A phenylalanine on a target helix lies at the heart of this site, ringed by the binder's hydrophobic side chains. The target is a DUF86 domain-containing protein from Betaproteobacteria, and the binder is a nanobody.

Target: MITAAMLGSIEEAGAAVLTLTEGLEEGELLGSRLTRGEVTRQLGVLAAMLRDLPGSAAQAMPEIDWAGWRGMGIALRNEGPARDEALWFGVRSLVPATLSWLRVYRQSQPELFRFAA

Starting binder: EVQLLESGGGEVQPGGSLRLSCAASGFTFSKSFMSWYRQAPGKQREWVSVIFKSGYAWYAESVKGRFTISRDNAKNTLYLQMSSLRAEDTAVYYCAKPSRSPSDHGMYWGQGTLVTVKP

The predicted pose of the binder on its target:
């Protein structure tokens, strides 16, 4: 099922963000050109994959911060609200919360995460 | 020491309004994004809203149009104006800010203030 593959990729990208930013302060993230660039890329991948999930999957996961991820997608592309502020919020709030909820859904709705039809 | 002290909770009828406050100290308030979360009995804590240093704000879909987050940097105070309250808004509401410590799982939390929406 395409949803399961997308959710797995979302979890991998989220884990990468957490690994890249472990122990960093905001100034350390924003002052590192390489780290900021890779975090930006990973957050963009996350926002795109979450946007592209089938509507039925999105409806099954109402606790995911869909509005926050929509705002992230806009901030990363158009430099709307200070992009650097959005990066830090993404690292400290959106990513950890999303991964936490996906862990809950794996237990309560395991069929979303199965590859078999 | 970071301290976040929520207040303003209470009982309210459906359709009513409440304003929550969060008094902050121990960090440079104006340089931090600030968030509201809530936790209903038996449920996982969920994000409600964030306000950035710039004053721009994002909201969870479930509260968009009904709740307004704001901040007063001169008073180191975060606010949540809640209107059109519903039974499902019943929860302990928490003020939060980013934490440096891994043991805090990325956020400092206040003790919370209870909002009860009753018929």
């Amino acid at each position: 099922m395409i949803t399961a593959a997308m959710l797995g990729s979302i979890e991998e990208a989220g884990a990468a963000v957490l690994t890249l930013t472990e122990g960093l302060e905001e100034g350390e993230l924003l002052g590192s050109r390489l780290t900021r660039g890779e975090v930006t890329r990973q957050l963009g991948v996350l926002a795109a994959m979450l946007r592209d999930l089938p509507g039925s999957a999105a409806q099954a996961m109402p606790e995911i911060d869909w509005a926050g991820w929509r705002g992230m997608g806009i901030a990363l592309r158009n430099e709307g609200p200070a992009r650097d502020e959005a990066l830090w919020f993404g690292v400290r709030s959106l990513v950890p919360a999303t991964l936490s909820w996906l862990r809950v859904y794996r237990q309560s709705q395991p069929e979303l995460f199965r590859f078999a039809a | 020491e970071v301290q976040l002290l929520e207040s303003g909770g209470g009982e309210v009828q459906p359709g009513g309004s409440l304003r929550l406050s969060c008094a902050a100290s121990g960090f440079t308030f104006s340089k931090s994004f600030m968030s509201w979360y809530r936790q209903a009995p038996g449920k996982q804590r969920e994000w409600v809203s964030v306000i950035f240093k710039s004053g721009y704000a994002w909201y969870a879909e479930s509260v968009k149009g009904r709740f307004t987050i704001s901040r007063d940097n001169a008073k180191n105070t975060l606010y949540l104006q809640m209107s059109s309250l519903r039974a499902e808004d019943t929860a302990v509401y928490y003020c939060a800010k980013p934490s440096r410590s891994p043991s805090d799982h990325g956020m400092y939390w206040g003790q919370g203030t209870l909002v009860t929406v009753k018929p």

Every complex here is modelled, so structures and binding outcomes are predictions rather than measurements. Numbering is sequential along each chain, and residues belong to the binder unless marked as the target's.

Initially, F33, W47, V50, F52 and W58 surround that phenylalanine, target F89, while CDR3 reaches target E25 and R92. Each mutant is made from, and compared with, the best design so far: the incumbent.

## Mutant 1

Q: Could you tell me whether P102S improves affinity?

A: Yes, predicted affinity improves greatly, and this becomes the incumbent. The CDR3 proline has no stable contact, whereas serine brushes target T21, E22, G23 and R92. Serine may help by freeing the backbone and offering hydrogen-bond donors.

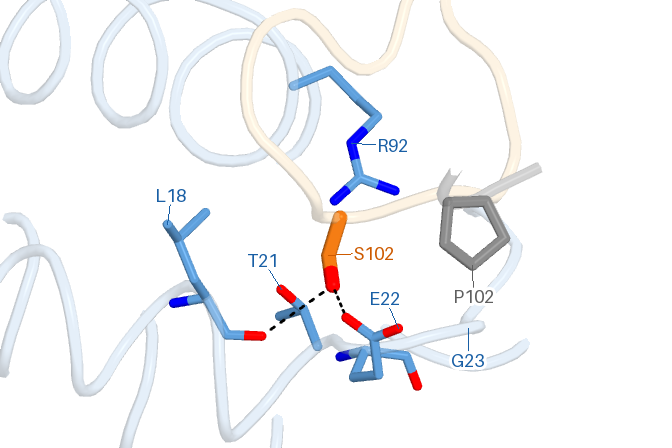
P102S, with the old side chain gray, the new one orange, and target L18, T21, E22, G23 and R92 blue. The close-ups each come from a single predicted structure, whose polar contacts are dashed; a bond that most other predictions lack is treated as absent in the text.

## Mutant 2

Q: In which direction does R100Q+H105V push binding?

A: Sharply downward, the model predicts. Glutamine gives up the salt bridge from R100 to target E25, while position 105 trades one faint contact for another. The lost charge pair may matter here, but neither change is tested alone.

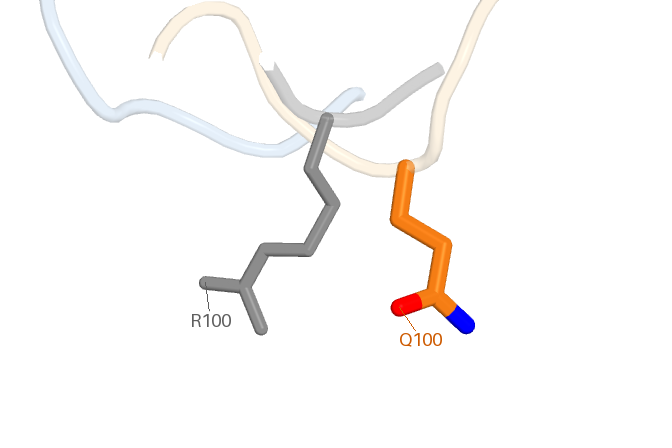
R100Q, with no target residue near enough to draw.

## Mutant 3

Q: Is R100D+S102P going to bind worse?

A: Yes, far worse by prediction. The bridge to target E25 disappears, and the restored proline rests against target G23 and L24. Elsewhere, W47 leaves target F89. Undoing the serine could by itself account for the decline.

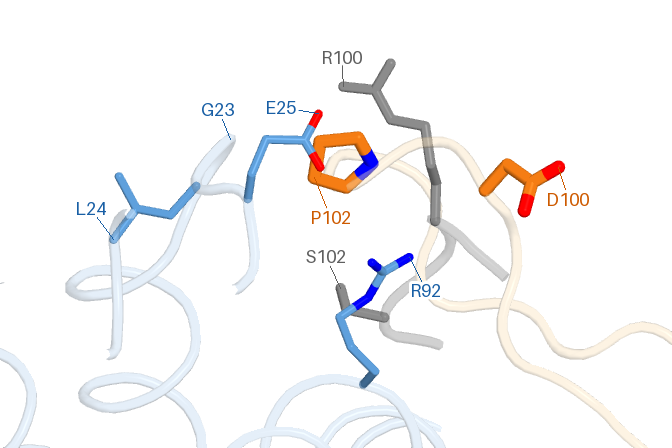
R100D+S102P near target G23, L24, E25 and R92.

## Mutant 4

Q: Does F52K+S102R compromise binding relative to the incumbent?

A: Yes, predicted binding suffers badly. No reliable complex emerges, so the new contacts are unknown. Lysine removes a ring that lay against target E85 and F89, and arginine may be too bulky at 102.

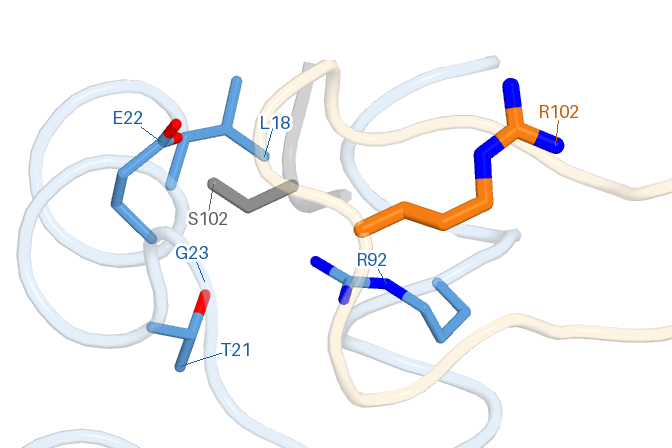
S102R overlaid on the earlier pose, near target T21, E22, G23 and R92.

## Mutant 5

Q: Does S32T+S101R+H105I improve affinity?

A: Yes, computed affinity improves, and all three changes carry forward. R101 keeps the backbone hydrogen bond to target R92, adds one to the backbone of target G23, and forms salt bridges with target E25 and E28. T32 and I105 make no lasting contact. Arginine seems suited to this acidic patch, though its contribution is not isolated.

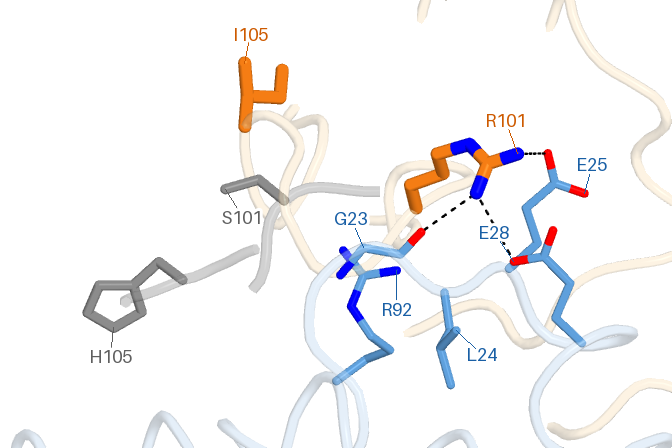
S101R+H105I with target G23, L24, E25, E28 and R92.

## Mutant 6

Q: Which way does Y56F+S99G+S102D push binding?

A: Steeply downward in the model. In the incumbent, S102 now hydrogen-bonds to the backbone of target T21, G23 and L24; aspartate, whose side chain cannot donate such bonds, only grazes target G23. G99 keeps just its backbone bond to target R92, and F56 loses touch with target A82. Any of these losses could contribute.

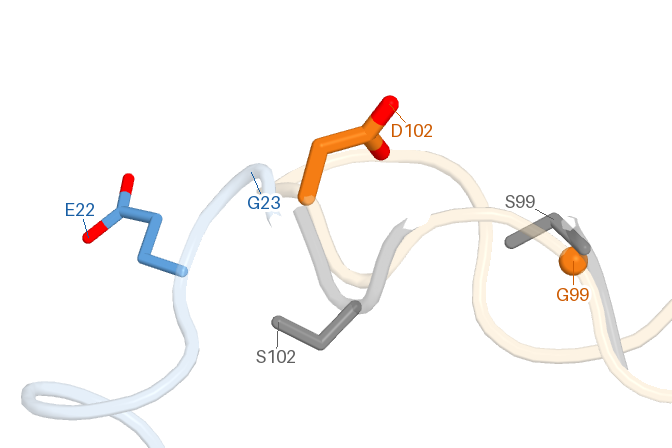
S99G+S102D with target E22 and G23.

## Mutant 7

Q: Will S102L bind the target worse?

A: Yes, it is expected to bind far worse. Leucine leans on target T21, V91 and R92 but forfeits serine's hydrogen bonds. This single change suggests that greasy contact cannot replace a small polar partner for the target's backbone.

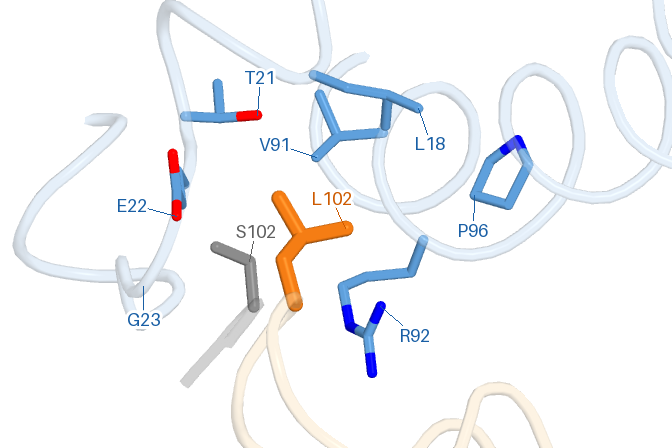
S102L among target T21, G23, V91 and R92.

## Mutant 8

Q: Does F33Y+R101K compromise binding?

A: Yes, severely, as modelled. Tyrosine stays against target W88 and F89 and hydrogen-bonds to target S93, but loses target R92. Lysine, though still positive, bridges to neither target E25 nor E28. The added hydroxyl may fit poorly in the aromatic cluster, but the two effects cannot be separated.

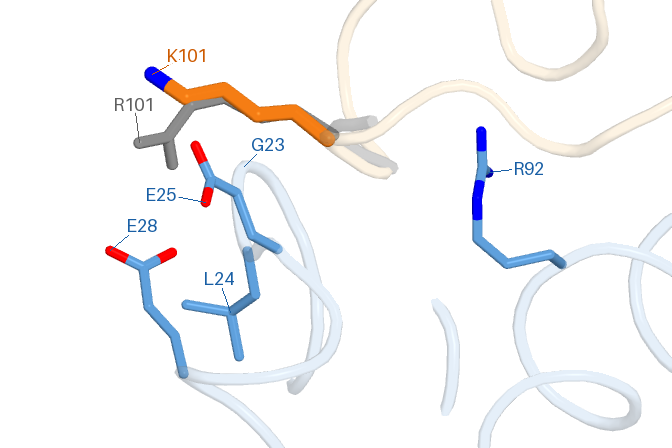
R101K beside target G23, L24, E25, E28 and R92.

## Mutant 9

Q: Could you say whether R101L improves affinity?

A: No, predicted affinity is about steady, and the incumbent stays. Leucine loses arginine's salt bridges and hydrogen bonds and merely skims target R92. Neighbouring R100 picks up target G23, which may compensate. The bridges from R101 appear dispensable here.

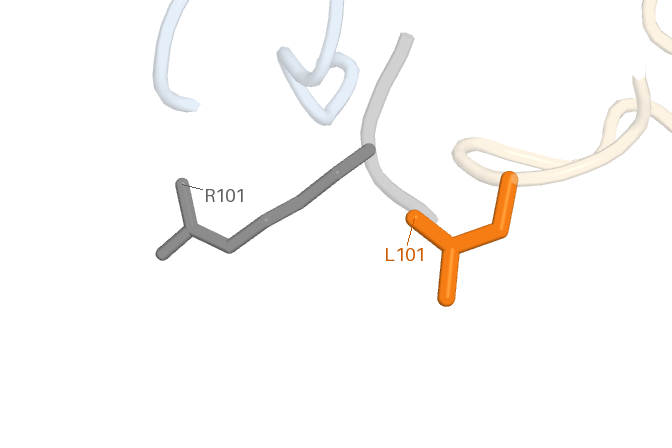
R101L, with no target residue within drawing range.

## Mutant 10

Q: In which direction does Y56D+R100D move binding?

A: Upward, by prediction, making this the incumbent. D56 swaps contact with target A82 for a place near the like-charged target E85, and D100 loses the bridge to target E25. These contacts do not explain the gain. Unlike mutants 2 and 3, this one has R101 pairing with target E25, perhaps making R100 redundant.

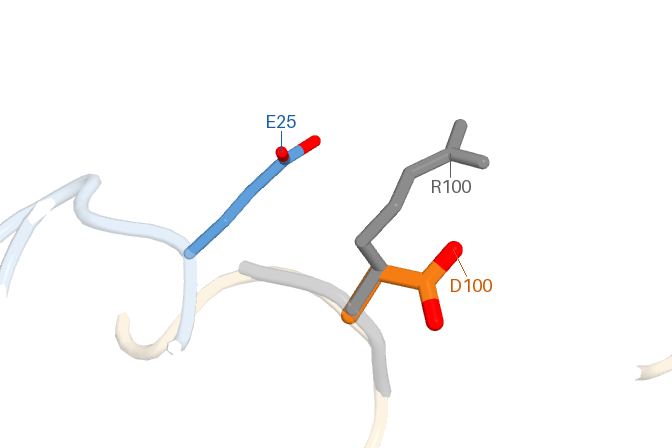
R100D beside target E25.

## Mutant 11

Q: Is K53P+S103R+M107Y going to bind worse?

A: Yes, modelled binding is much worse. R103 gains a salt bridge to target E22 and Y107 a hydrogen bond to target S93. However, proline removes K53's bridge to target E26 and its backbone bond to target E85. Disturbing CDR2 plausibly outweighs the additions.

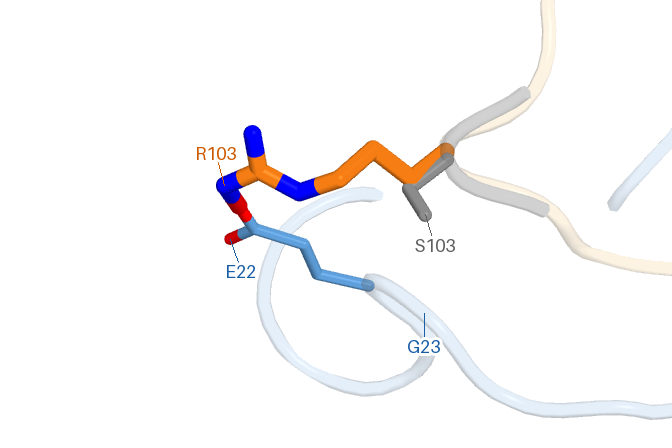
S103R beside target E22 and G23.

## Mutant 12

Q: Does V50I+K53R+R101N compromise binding?

A: Yes, heavily, according to the prediction. The binder cannot be placed with confidence. Larger side chains might disturb the fit of V50 against target F89 or of K53 against target E26, and R101's charge is also gone.

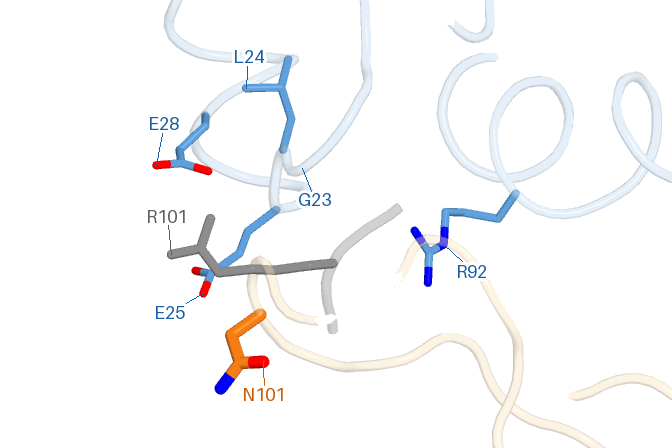
R101N with target G23, L24, E25, E28 and R92.

## Mutant 13

Q: Does S35F+V50L improve affinity?

A: No, computed affinity drops steeply, and the pose is uncertain. In the incumbent, V50 presses against target F89 and S35 lies just within its reach. Enlarging both probably crowds the space this ring occupies.

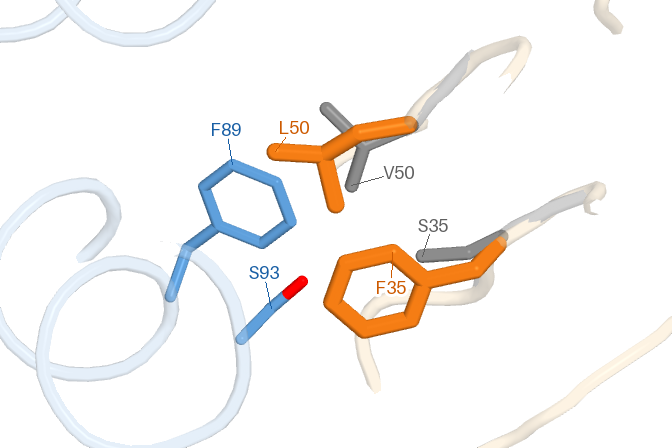
S35F+V50L overlaid on the earlier pose, near target F89 and S93.

## Mutant 14

Q: Where does Y59F+R101E+G106P push binding?

A: Far downward in the prediction, with no dependable pose. Glutamate could repel target E25 and E28, while proline could disrupt the backbone bond from G106 to target R92. Y59 has only a glancing contact with target A67 to lose.

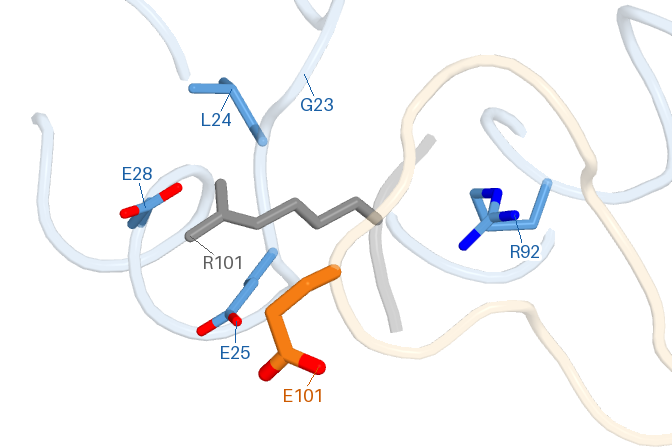
R101E overlaid on the earlier pose, near target E25, E28 and R92.

## Mutant 15

Q: Will S99H+R101V+G106Q bind worse?

A: No, it is predicted to bind about equally, so the incumbent stays. H99 loses serine's hydrogen bonds to target R92, and V101 retains only contact with target G23. Q106 preserves the backbone bond and settles against target R92 and P96, possibly offsetting those losses.

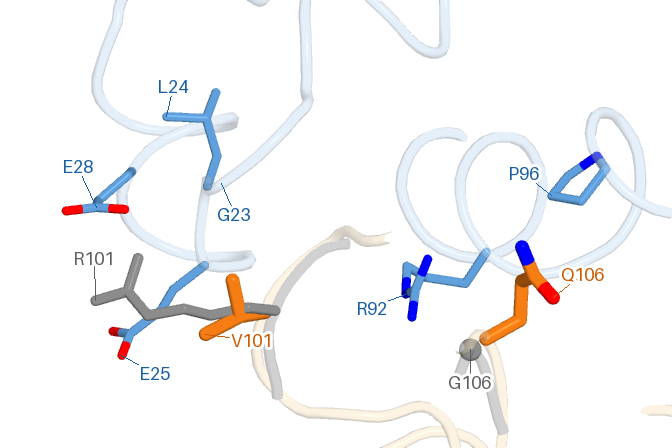
R101V+G106Q with target G23, E25, R92 and P96.

## Mutant 16

Q: Does S99P+S103R compromise binding relative to the incumbent?

A: Yes, expected binding falls a long way. P99 touches target R92 without hydrogen-bonding, and R103 lies against target G23 with no salt bridge. Since mutant 15 tolerates losing the bonds at 99, proline's rigidity or arginine's bulk may be responsible.

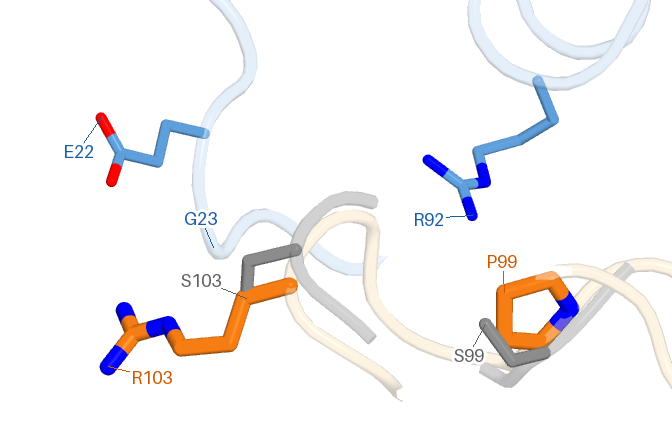
S99P+S103R with target E22, G23 and R92.

## What this target wants

The overall best is mutant 10, carrying S32T+Y56D+R100D+S101R+P102S+H105I and predicted to bind far better than the start.

Final binder: EVQLLESGGGEVQPGGSLRLSCAASGFTFSKTFMSWYRQAPGKQREWVSVIFKSGDAWYAESVKGRFTISRDNAKNTLYLQMSSLRAEDTAVYYCAKPSDRSSDIGMYWGQGTLVTVKP

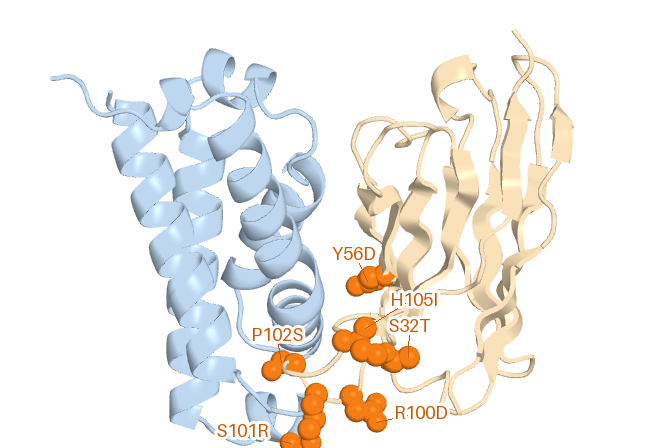
The final complex, with the target pale blue, the binder pale orange and side chains that differ from the start as orange spheres.

The predictions favor keeping the hydrophobic cradle around target F89: aromatic F33, W47, F52 and W58, with compact V50 and S35. They also favor retaining K53, which pairs with target E26 and, like S54, hydrogen-bonds to target E85. This advice rests on contacts and combined changes, and W47, S54 and W58 are never varied.

The clearest preference is serine at 102, small and able to hydrogen-bond to the target backbone from T21 to L24. The best design also holds target R92 through backbone bonds from 99, 101 and 106. R101 complements target E25 and E28, although leucine does about as well alongside R100, and aspartate is acceptable at 100 alongside R101.

The predictions disfavor proline or leucine at 102. Less certainly, they warn against charge at 102, proline at 53, 99 or 106, arginine at 103, and added bulk around target F89.